Mutating a minibinder against the RelE toxin of Leptonema illini

The target is RelE, an addiction module toxin from Leptonema illini. The site is a mostly helical surface, where hydrophobic residues lie among charged ones, with strands and loops at its edges.

Target sequence: MWELMPSGKYIRRFREYEKKHREELLAILANLEDLRAALDSGARPALIQAGFLHREPMGVLAVDQTGSKGRKKETRLYVFAAETDCVLHLITIGDKNSQPSDIQFCKEFVGSLRRRDTT

The starting binder has 93 residues and meets the site mainly through helices 2 and 4: MFTEENAPSDPKKLARFMKDALAHYAEFGGDAFAVKMLLASALRRMGLKEMKELRKAIKKYAKKYGEDFKFMFELAKVFIKKEKKREKKRKKR

Structure prediction before any mutation:
């Protein structure tokens, strides 16, 4: 079973998005659990394919708002599946305007995880 | 402890568990965030009948306990809609 590990930034962005972009966040949570179900079934993170899933550098995956009702705002939950310990890191949430900075933050996050594995 | 591992699988018991968790966080500090993530995880593992039962129990508490339960009620509705679509596809065969 893959464990969810939320970052502090993800928790802060969750609070923001549940107020301002509720429909998108609701859809993202359902899509996240579909991703987790695929991981729990033994699928490797690198091989999972879904319409709501985008691949970013360093193995980061973005879960989008596909399935949301009403006016869609492009919204992405960024995650990293650490296969060594079966932890799905929930890194941050963002919109179209914040994507470049979100992706950079995710690279630094994953880089930090990999540096801890120097022994 | 209010964790995914300790959460009951029975919909009525789970709704009460989440209510108790939210009450604890309101009294002692904490964040409803964890309860909302726990709900999403539980819904994924349920069939349509259990999802509807849980939504009904959440609605009962939403009348008394405000915006967090409203979010949780809406989340259950999203999972139910997705599961209904999956069942329709299976039944067409």
């Amino acid at each position: 079973m893959w464990e969810l590990m939320p970052s502090g930034k993800y928790i802060r962005r969750f609070r923001e998005y549940e107020k301002k972009h509720r429909e998108e966040l609701l859809a993202i949570l359902a899509n996240l659990e579909d991703l987790r179900a695929a991981l729990d079934s033994g699928a490797r993170p690198a091989l999972i394919q879904a319409g709501f899933l985008h691949r970013e550098p360093m193995g980061v995956l973005a879960v989008d708002q596909t399935g949301s009702k009403g006016r869609k705002k492009e919204t992405r939950l960024y995650v990293f599946a650490a296969e060594t310990d079966c932890v799905l890191h929930l890194i941050t949430i963002g919109d179209k305007n914040s994507q470049p900075s979100d992706i950079q933050f995710c690279k630094e996050f994953v880089g930090s995880l990999r540096r801890r594995d120097t022994t | 402890m209010f964790t995914e591992e300790n959460a009951p699988s029975d919909p009525k018991k789970l709704a009460r568990f989440m209510k108790d968790a939210l009450a604890h966080y309101a009294e002692f500090g904490g964040d409803a965030f964890a309860v909302k993530m726990l709900l999403a995880s539980a819904l994924r593992r349920m069939g349509l009948k259990e999802m509807k039962e849980l939504r009904k129990a959440i609605k009962k508490y939403a009348k008394k306990y405000g915006e967090d339960f409203k979010f949780m009620f809406e989340l259950a509705k999203v999972f139910i809609k997705k599961e209904k679509k999956r069942e329709k596809k299976r039944k067409k065969r």

All structures here are predicted, and each outcome comes from comparing computed interfaces rather than from measurement. Every mutant is made from the best design so far and compared with it.

1. The binder's serine 41 goes to lysine and its lysine 81 to glutamine. Ser41 hydrogen bonds to the target's Arg36, and Lys81 rests against the target's Lys69 despite their like charges. The mutant scores far below the starting design. Lys41 puts a positive charge beside Arg36, and Gln81 has no steady contact. Repulsion may contribute, but the two effects cannot be separated.

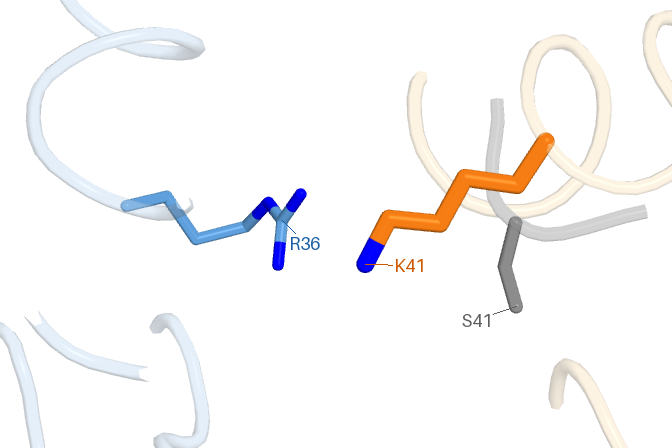
Serine 41 to lysine near the target's Arg36, with the old binder overlaid on the new pose, the old side chain gray, the new one orange and target residues blue. Dashes in these pictures mark polar contacts in a single prediction; some don't hold up in repeat predictions, and the text doesn't count them.

2. Lysine 81, the neighbor of the target's Lys69, changes to isoleucine on its own. Predicted binding is much weaker. Ile81 makes no lasting contact, and the binder's Phe33 shifts from the target's Ile11 toward Leu29 and Leu90. Removing a like-charge pair does not help here, perhaps because the long lysine chain supports the pose.

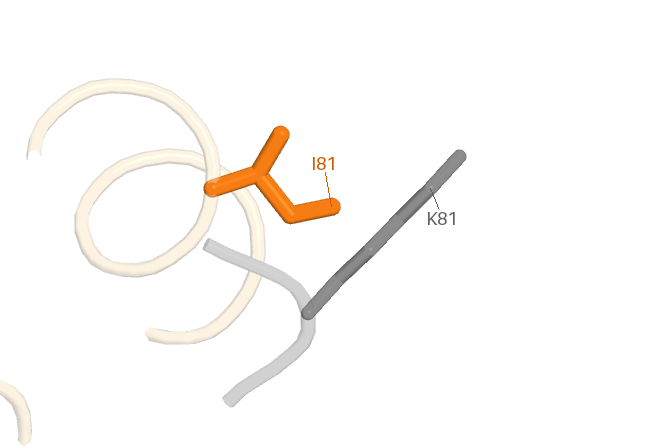
Lysine 81 to isoleucine, old binder overlaid on the new pose, with no target residue near enough to draw.

3. This mutant combines alanine 40 to histidine with lysine 81 to methionine. Ala40 only grazes the target's Glu33, while Lys81 lies against Lys69. It scores below the start. His40 reaches the target's Leu4, but Met81 finds no partner, and the binder's Met37 leaves the target's Tyr10 and Leu29. The new contact apparently fails to cover the losses.

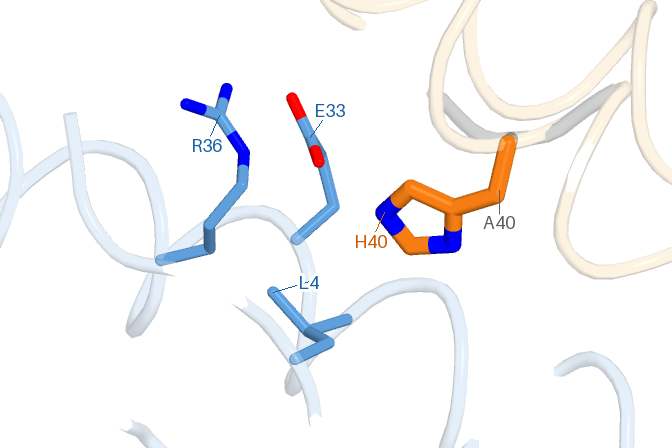
Alanine 40 to histidine, old binder overlaid on the new pose, with the target's Leu4, Glu33 and Arg36.

4. Leucine 75, which sits on the target's Leu26 and Leu29, becomes isoleucine. The result is weaker predicted binding. Ile75 touches the same leucines, so the contacts do not explain the drop. Isoleucine branches closer to the backbone and may suit this helix or the packing less well.

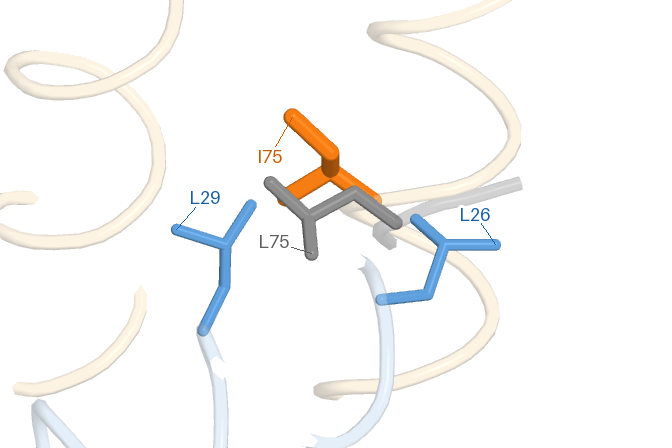
Leucine 75 to isoleucine beside the target's Leu26 and Leu29.

5. Alanine 40 changes to serine and phenylalanine 79 to isoleucine. Ala40 brushes the target's Glu33, and Phe79 covers Ala30 and Glu33. The pair scores far below the start. Ser40 has no steady contact and Ile79 hardly reaches Glu33. Losing the broad ring is a plausible cause, though the serine may share responsibility.

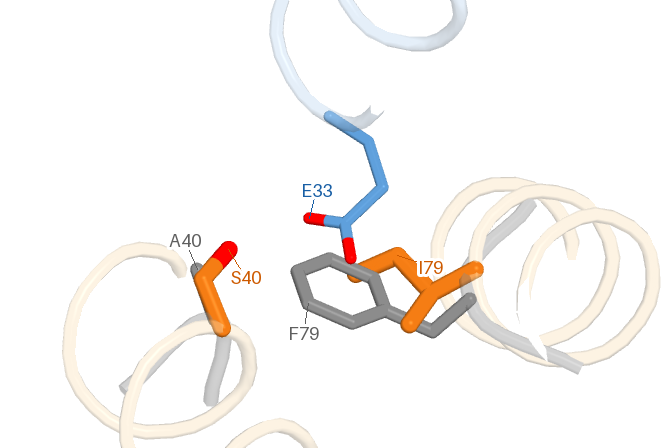
Phenylalanine 79 to isoleucine and alanine 40 to serine, old binder overlaid on the new pose, with the target's Glu33.

6. The mutations are aspartate 31 to tyrosine and phenylalanine 79 to histidine. Asp31, in a loop, forms a salt bridge with the target's Arg15, and Phe79 lies over Ala30 and Glu33. Binding is predicted to be much weaker. Tyr31 holds no contact, and His79 keeps only Ala30. Either the lost bridge or the smaller, more polar ring could be responsible.

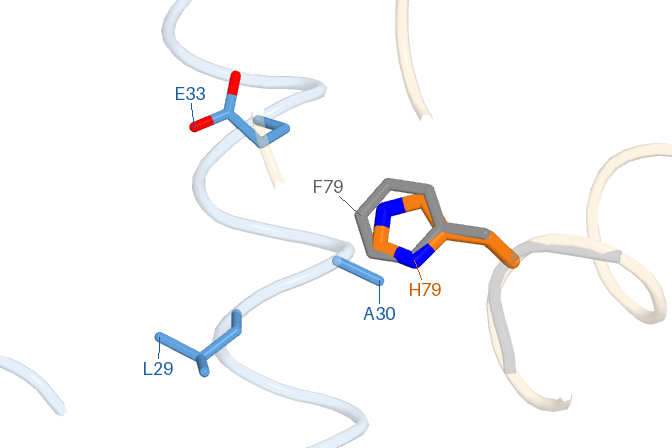
Phenylalanine 79 to histidine with the target's Leu29, Ala30 and Glu33.

7. Aspartate 31, the partner of the target's Arg15, goes to tryptophan alone. This mutant scores about level with the start. Trp31 has no steady contact, so the salt bridge looks dispensable. That points toward His79 as the problem in mutant 6, although tyrosine and tryptophan need not behave alike.

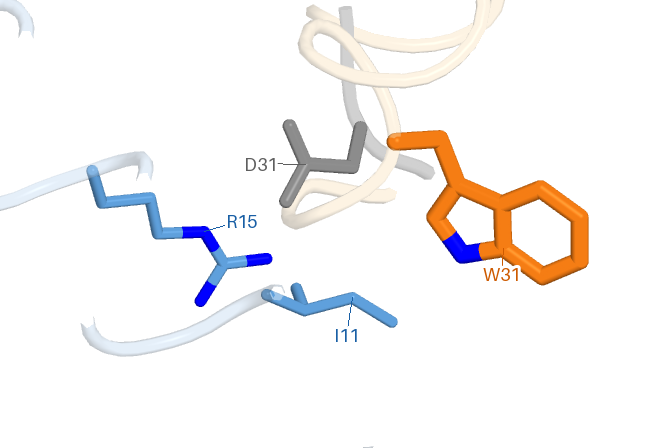
Aspartate 31 to tryptophan near the target's Ile11 and Arg15.

8. Serine 41 becomes alanine and lysine 82 becomes arginine. Ser41 hydrogen bonds to the target's Arg36, while Lys82 touches Ala30, hydrogen bonds to Asn31 and pairs with Asp34. Predicted binding is stronger, and both mutations are carried forward. Ala41 only skims Glu33 and Arg36, and Arg82 keeps all the lysine's partners. Arginine's broader charged group may serve Asn31 and Asp34 better, and alanine may steady helix 2, but neither is tested alone.

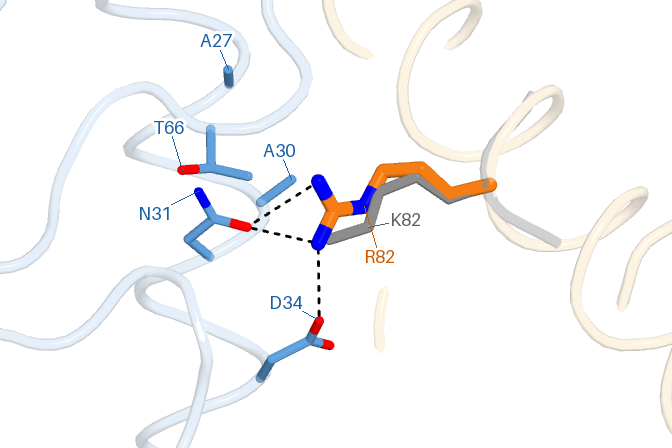
Lysine 82 to arginine with the target's Ala27, Ala30, Asn31, Asp34 and Thr66.

9. Phenylalanine 73, on helix 4 with no steady target contact, changes to tyrosine. The mutant scores above the best design so far and replaces it. Tyr73 makes no steady contact either. Elsewhere, the binder's Arg44 gains a salt bridge to the target's Asp34, Asp31 loses Arg15, and Met37 releases Tyr10 and Phe14. The benefit is presumably indirect, and the contacts do not settle its cause.

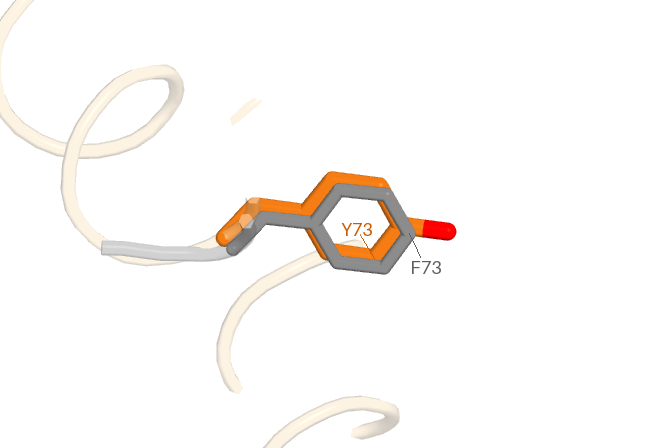
Phenylalanine 73 to tyrosine, with no target residue near enough to draw.

10. Methionine 37 goes to tryptophan and phenylalanine 79 to isoleucine. Met37 now rests on the target's Leu29, and Phe79 on Ala30 and Glu33. Predicted binding weakens sharply. Trp37 meets Leu4 and Leu32 instead of Leu29, and Ile79 has no steady contact. As in mutant 5, isoleucine seems unable to span the ring's distance, and the bulky tryptophan may add to the cost.

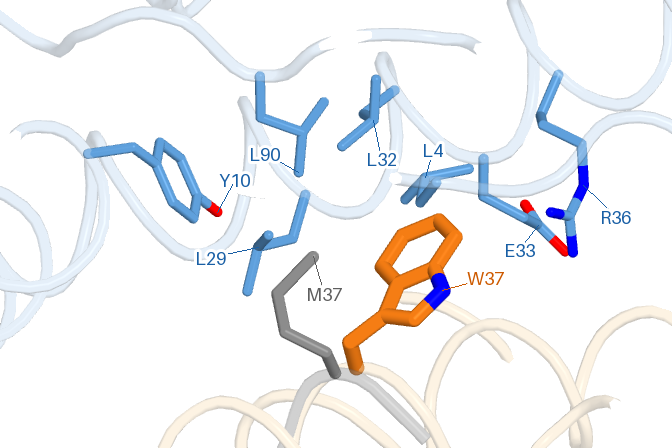
Methionine 37 to tryptophan among target residues including Leu4, Leu29 and Leu32.

11. Alanine 41 to glutamate is paired with phenylalanine 71 to tyrosine. Ala41 lightly touches the target's Glu33 and Arg36, while Phe71 nestles among Phe14, Glu18, Arg22, Leu25, Leu26 and Leu29. This scores far below the best design so far. Yet Glu41 gains a salt bridge to Arg36, and Tyr71 keeps the ring's neighbors. Burying a hydroxyl there may be costly, or Glu41 may be disturbed by the nearby Glu33.

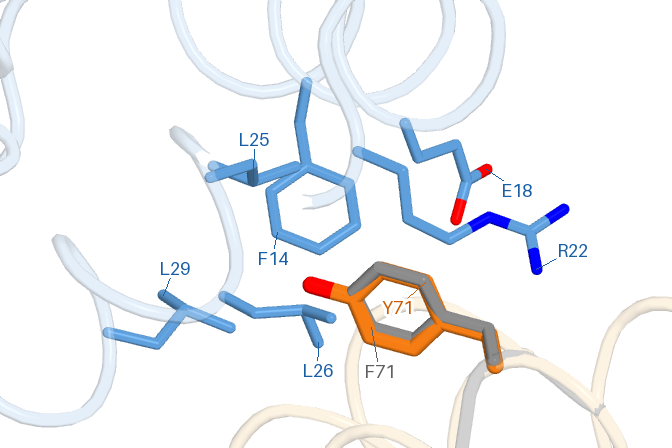
Phenylalanine 71 to tyrosine with the target's Phe14, Glu18, Arg22, Leu25, Leu26 and Leu29.

12. Lysine 36 changes to histidine and alanine 41 to glutamate. The binder's Lys36 lies on the target's Phe14 and pairs with Glu18, and Ala41 grazes Glu33 and Arg36. The model predicts much weaker binding. His36 keeps Phe14 but loses the salt bridge, probably because it is shorter and largely uncharged. Glu41 again pairs with Arg36, while the binder's Arg44 again loses the target's Asp34. Either mutation could matter.

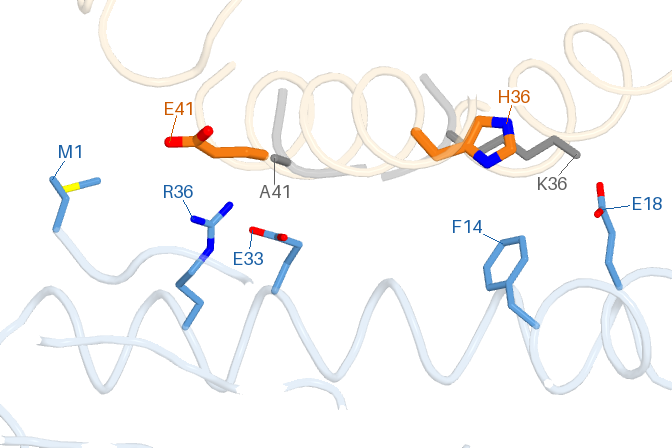
Alanine 41 to glutamate and lysine 36 to histidine, with target residues including Phe14, Glu18 and Arg36.

13. Alanine 40 becomes glycine and phenylalanine 71 becomes tyrosine. Ala40 skims the target's Leu29 and Glu33, and Phe71 sits between Phe14 and the leucines. The score falls far below that of the best design so far. Gly40 only brushes Glu33, and Tyr71 loses Leu25 and Leu29. This adds to the suspicion against the hydroxyl, though glycine could also loosen helix 2.

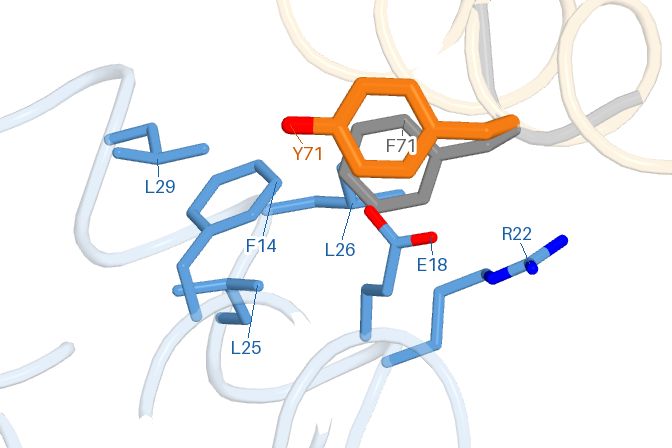
Phenylalanine 71 to tyrosine beside target residues including Phe14, Leu25, Leu26 and Leu29.

14. Methionine 37 and phenylalanine 79 both go to tyrosine. The first touches the target's Leu29, the second Ala30 and Glu33. Predicted binding is far weaker. Tyr37 reaches Leu4 and Leu90 and hydrogen bonds to Tyr10, while Tyr79 keeps only Ala30. The binder's Phe33 loses the target's Pro6 and Tyr10, so the new ring at 37 may be crowding it out.

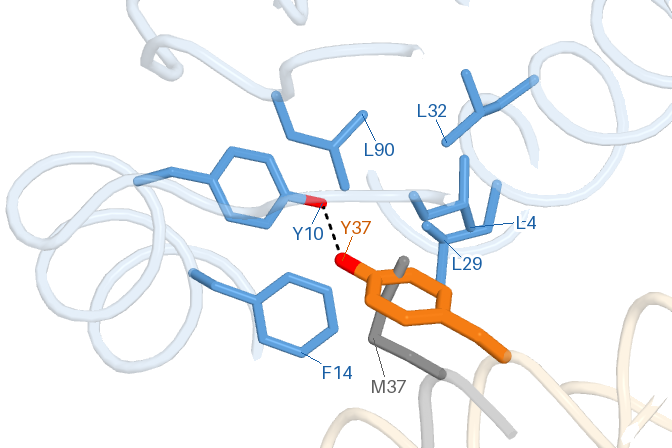
Methionine 37 to tyrosine among target residues including Leu4, Tyr10 and Leu90.

15. This mutant carries arginine 44 to lysine and leucine 75 to histidine. Arg44 leans on the target's Glu33 and pairs with Asp34, and Leu75 contacts Leu26 and Leu29. It scores far below the best design so far. Both replacements keep those partners. The likelier culprit is polar histidine against the leucines, since lysine preserves the salt bridge, but this is not isolated.

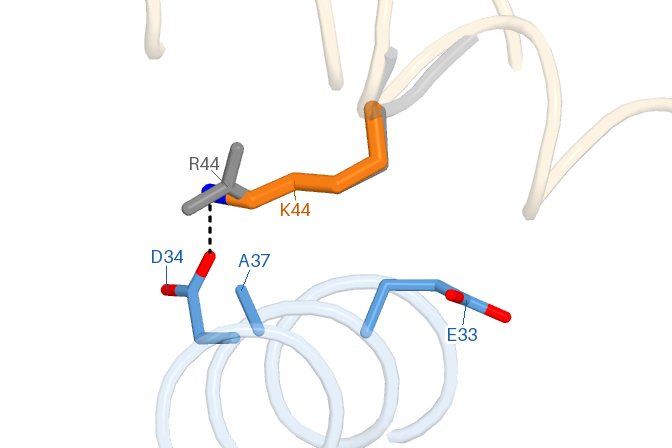
Arginine 44 to lysine with the target's Glu33, Asp34 and Ala37.

16. Lysine 70, in only glancing contact with the target's Arg22, changes to leucine. Predicted binding comes out weaker. Leu70 is similarly distant, and the binder's Arg44 switches its salt bridge from the target's Asp34 to Glu33. The local contacts offer no clear explanation.

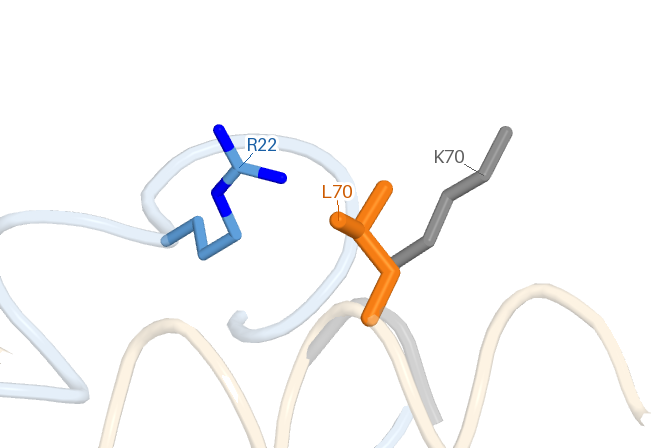
Lysine 70 to leucine near the target's Arg22.

17. Phenylalanine 33 goes to serine and arginine 45 to tyrosine. The binder's Phe33 covers the target's Pro6, Tyr10, Ile11 and Phe14, while Arg45 just reaches Met1. The mutant scores below the best design so far. Ser33 retains only Phe14, and Tyr45 hydrogen bonds to the target's Asp40. Lost hydrophobic cover probably hurts, perhaps cushioned by the binder's Met37 moving onto Leu4, Tyr10 and Leu90.

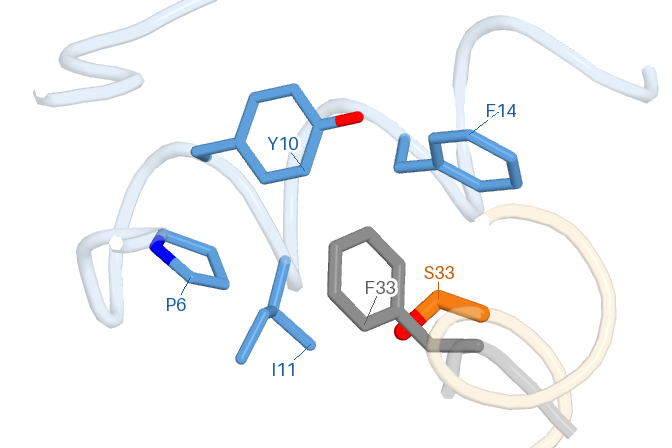
Phenylalanine 33 to serine with the target's Pro6, Tyr10, Ile11 and Phe14.

18. Methionine 37, on the target's Leu29, becomes glutamine. Weaker binding is predicted. Gln37 leaves Leu29 for Leu4 and hydrogen bonds to Tyr10. That bond apparently does not repay placing an amide in hydrophobic surroundings. Like tryptophan and tyrosine here, glutamine gives up Leu29.

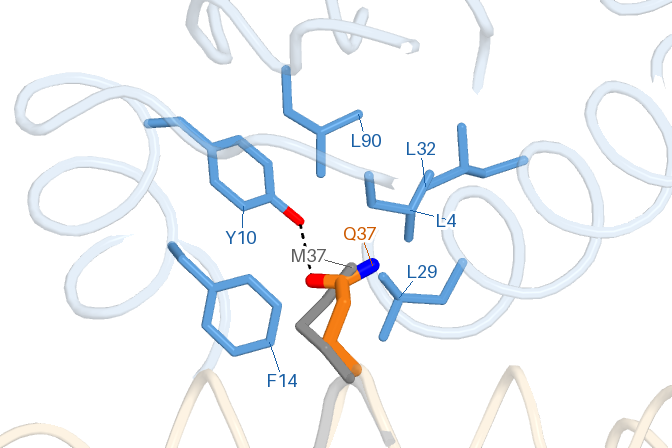
Methionine 37 to glutamine among target residues including Leu4, Tyr10 and Leu29.

19. Arginine 44 and leucine 75 both change to isoleucine. Arg44 contacts the target's Glu33 and Asp34, and Leu75 its Leu26 and Leu29. This one scores below the best design so far. Ile44 keeps Glu33 but cannot form the salt bridge, and Ile75 keeps both leucines. Ile75 already lowered the score alone in mutant 4, so the cost of losing the bridge is unclear.

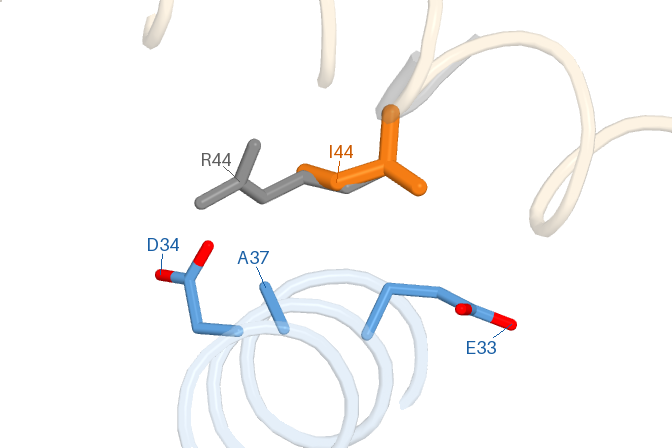
Arginine 44 to isoleucine with the target's Glu33, Asp34 and Ala37.

The overall best is mutant 9, carrying serine 41 to alanine, lysine 82 to arginine and phenylalanine 73 to tyrosine. It scores far above the start, with a confidently predicted interface.

Final sequence: MFTEENAPSDPKKLARFMKDALAHYAEFGGDAFAVKMLLAAALRRMGLKEMKELRKAIKKYAKKYGEDFKFMYELAKVFIKREKKREKKRKKR

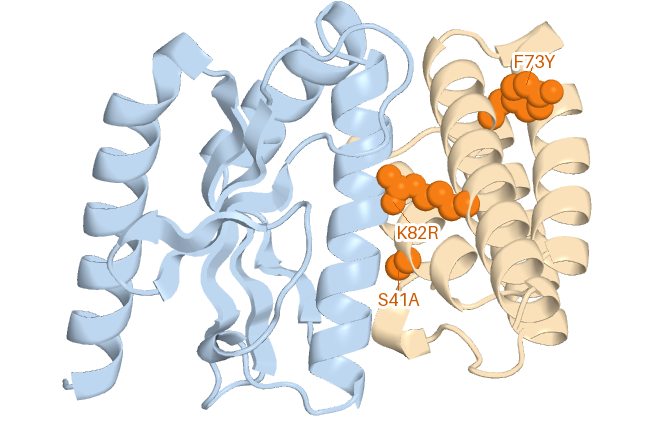
The final complex, with the target pale blue, the binder pale orange and side chains that differ from the start as orange spheres.

The predictions favor a binder that covers this target's hydrophobic surface with closely fitting nonpolar side chains. Phe71 sits between the target's Phe14 and Leu25, Leu26 and Leu29, flanked by Leu75 and Val78. Phe33 covers the target's Pro6, Tyr10, Ile11 and Phe14, Phe79 spans Ala30 and Glu33, and flexible Met37 reaches Leu29. Single mutations support leucine at 75 and methionine at 37, while the case for these phenylalanines rests on paired mutations.

Around that core, the favored design uses long, complementary charges. The binder's Lys36 pairs with the target's Glu18, Glu67 with Arg22, Glu4 with Arg36, and Arg44 with Asp34. Its Arg82 engages the target's Asp34, Asn31 and the backbone of Thr66. Small alanines remain at binder positions 40 and 41, and the predictions prefer Tyr73 and the lysines at 70 and 81, although none of these three holds a steady contact in the final model.

The predictions argue against polar groups in the hydrophobic core, isoleucine at binder position 75 or 79, bulky rings at 37 and either charge at 41, though several of these appear only in pairs. An added salt bridge or hydrogen bond is no guarantee of stronger predicted binding, especially when the packing around it shifts.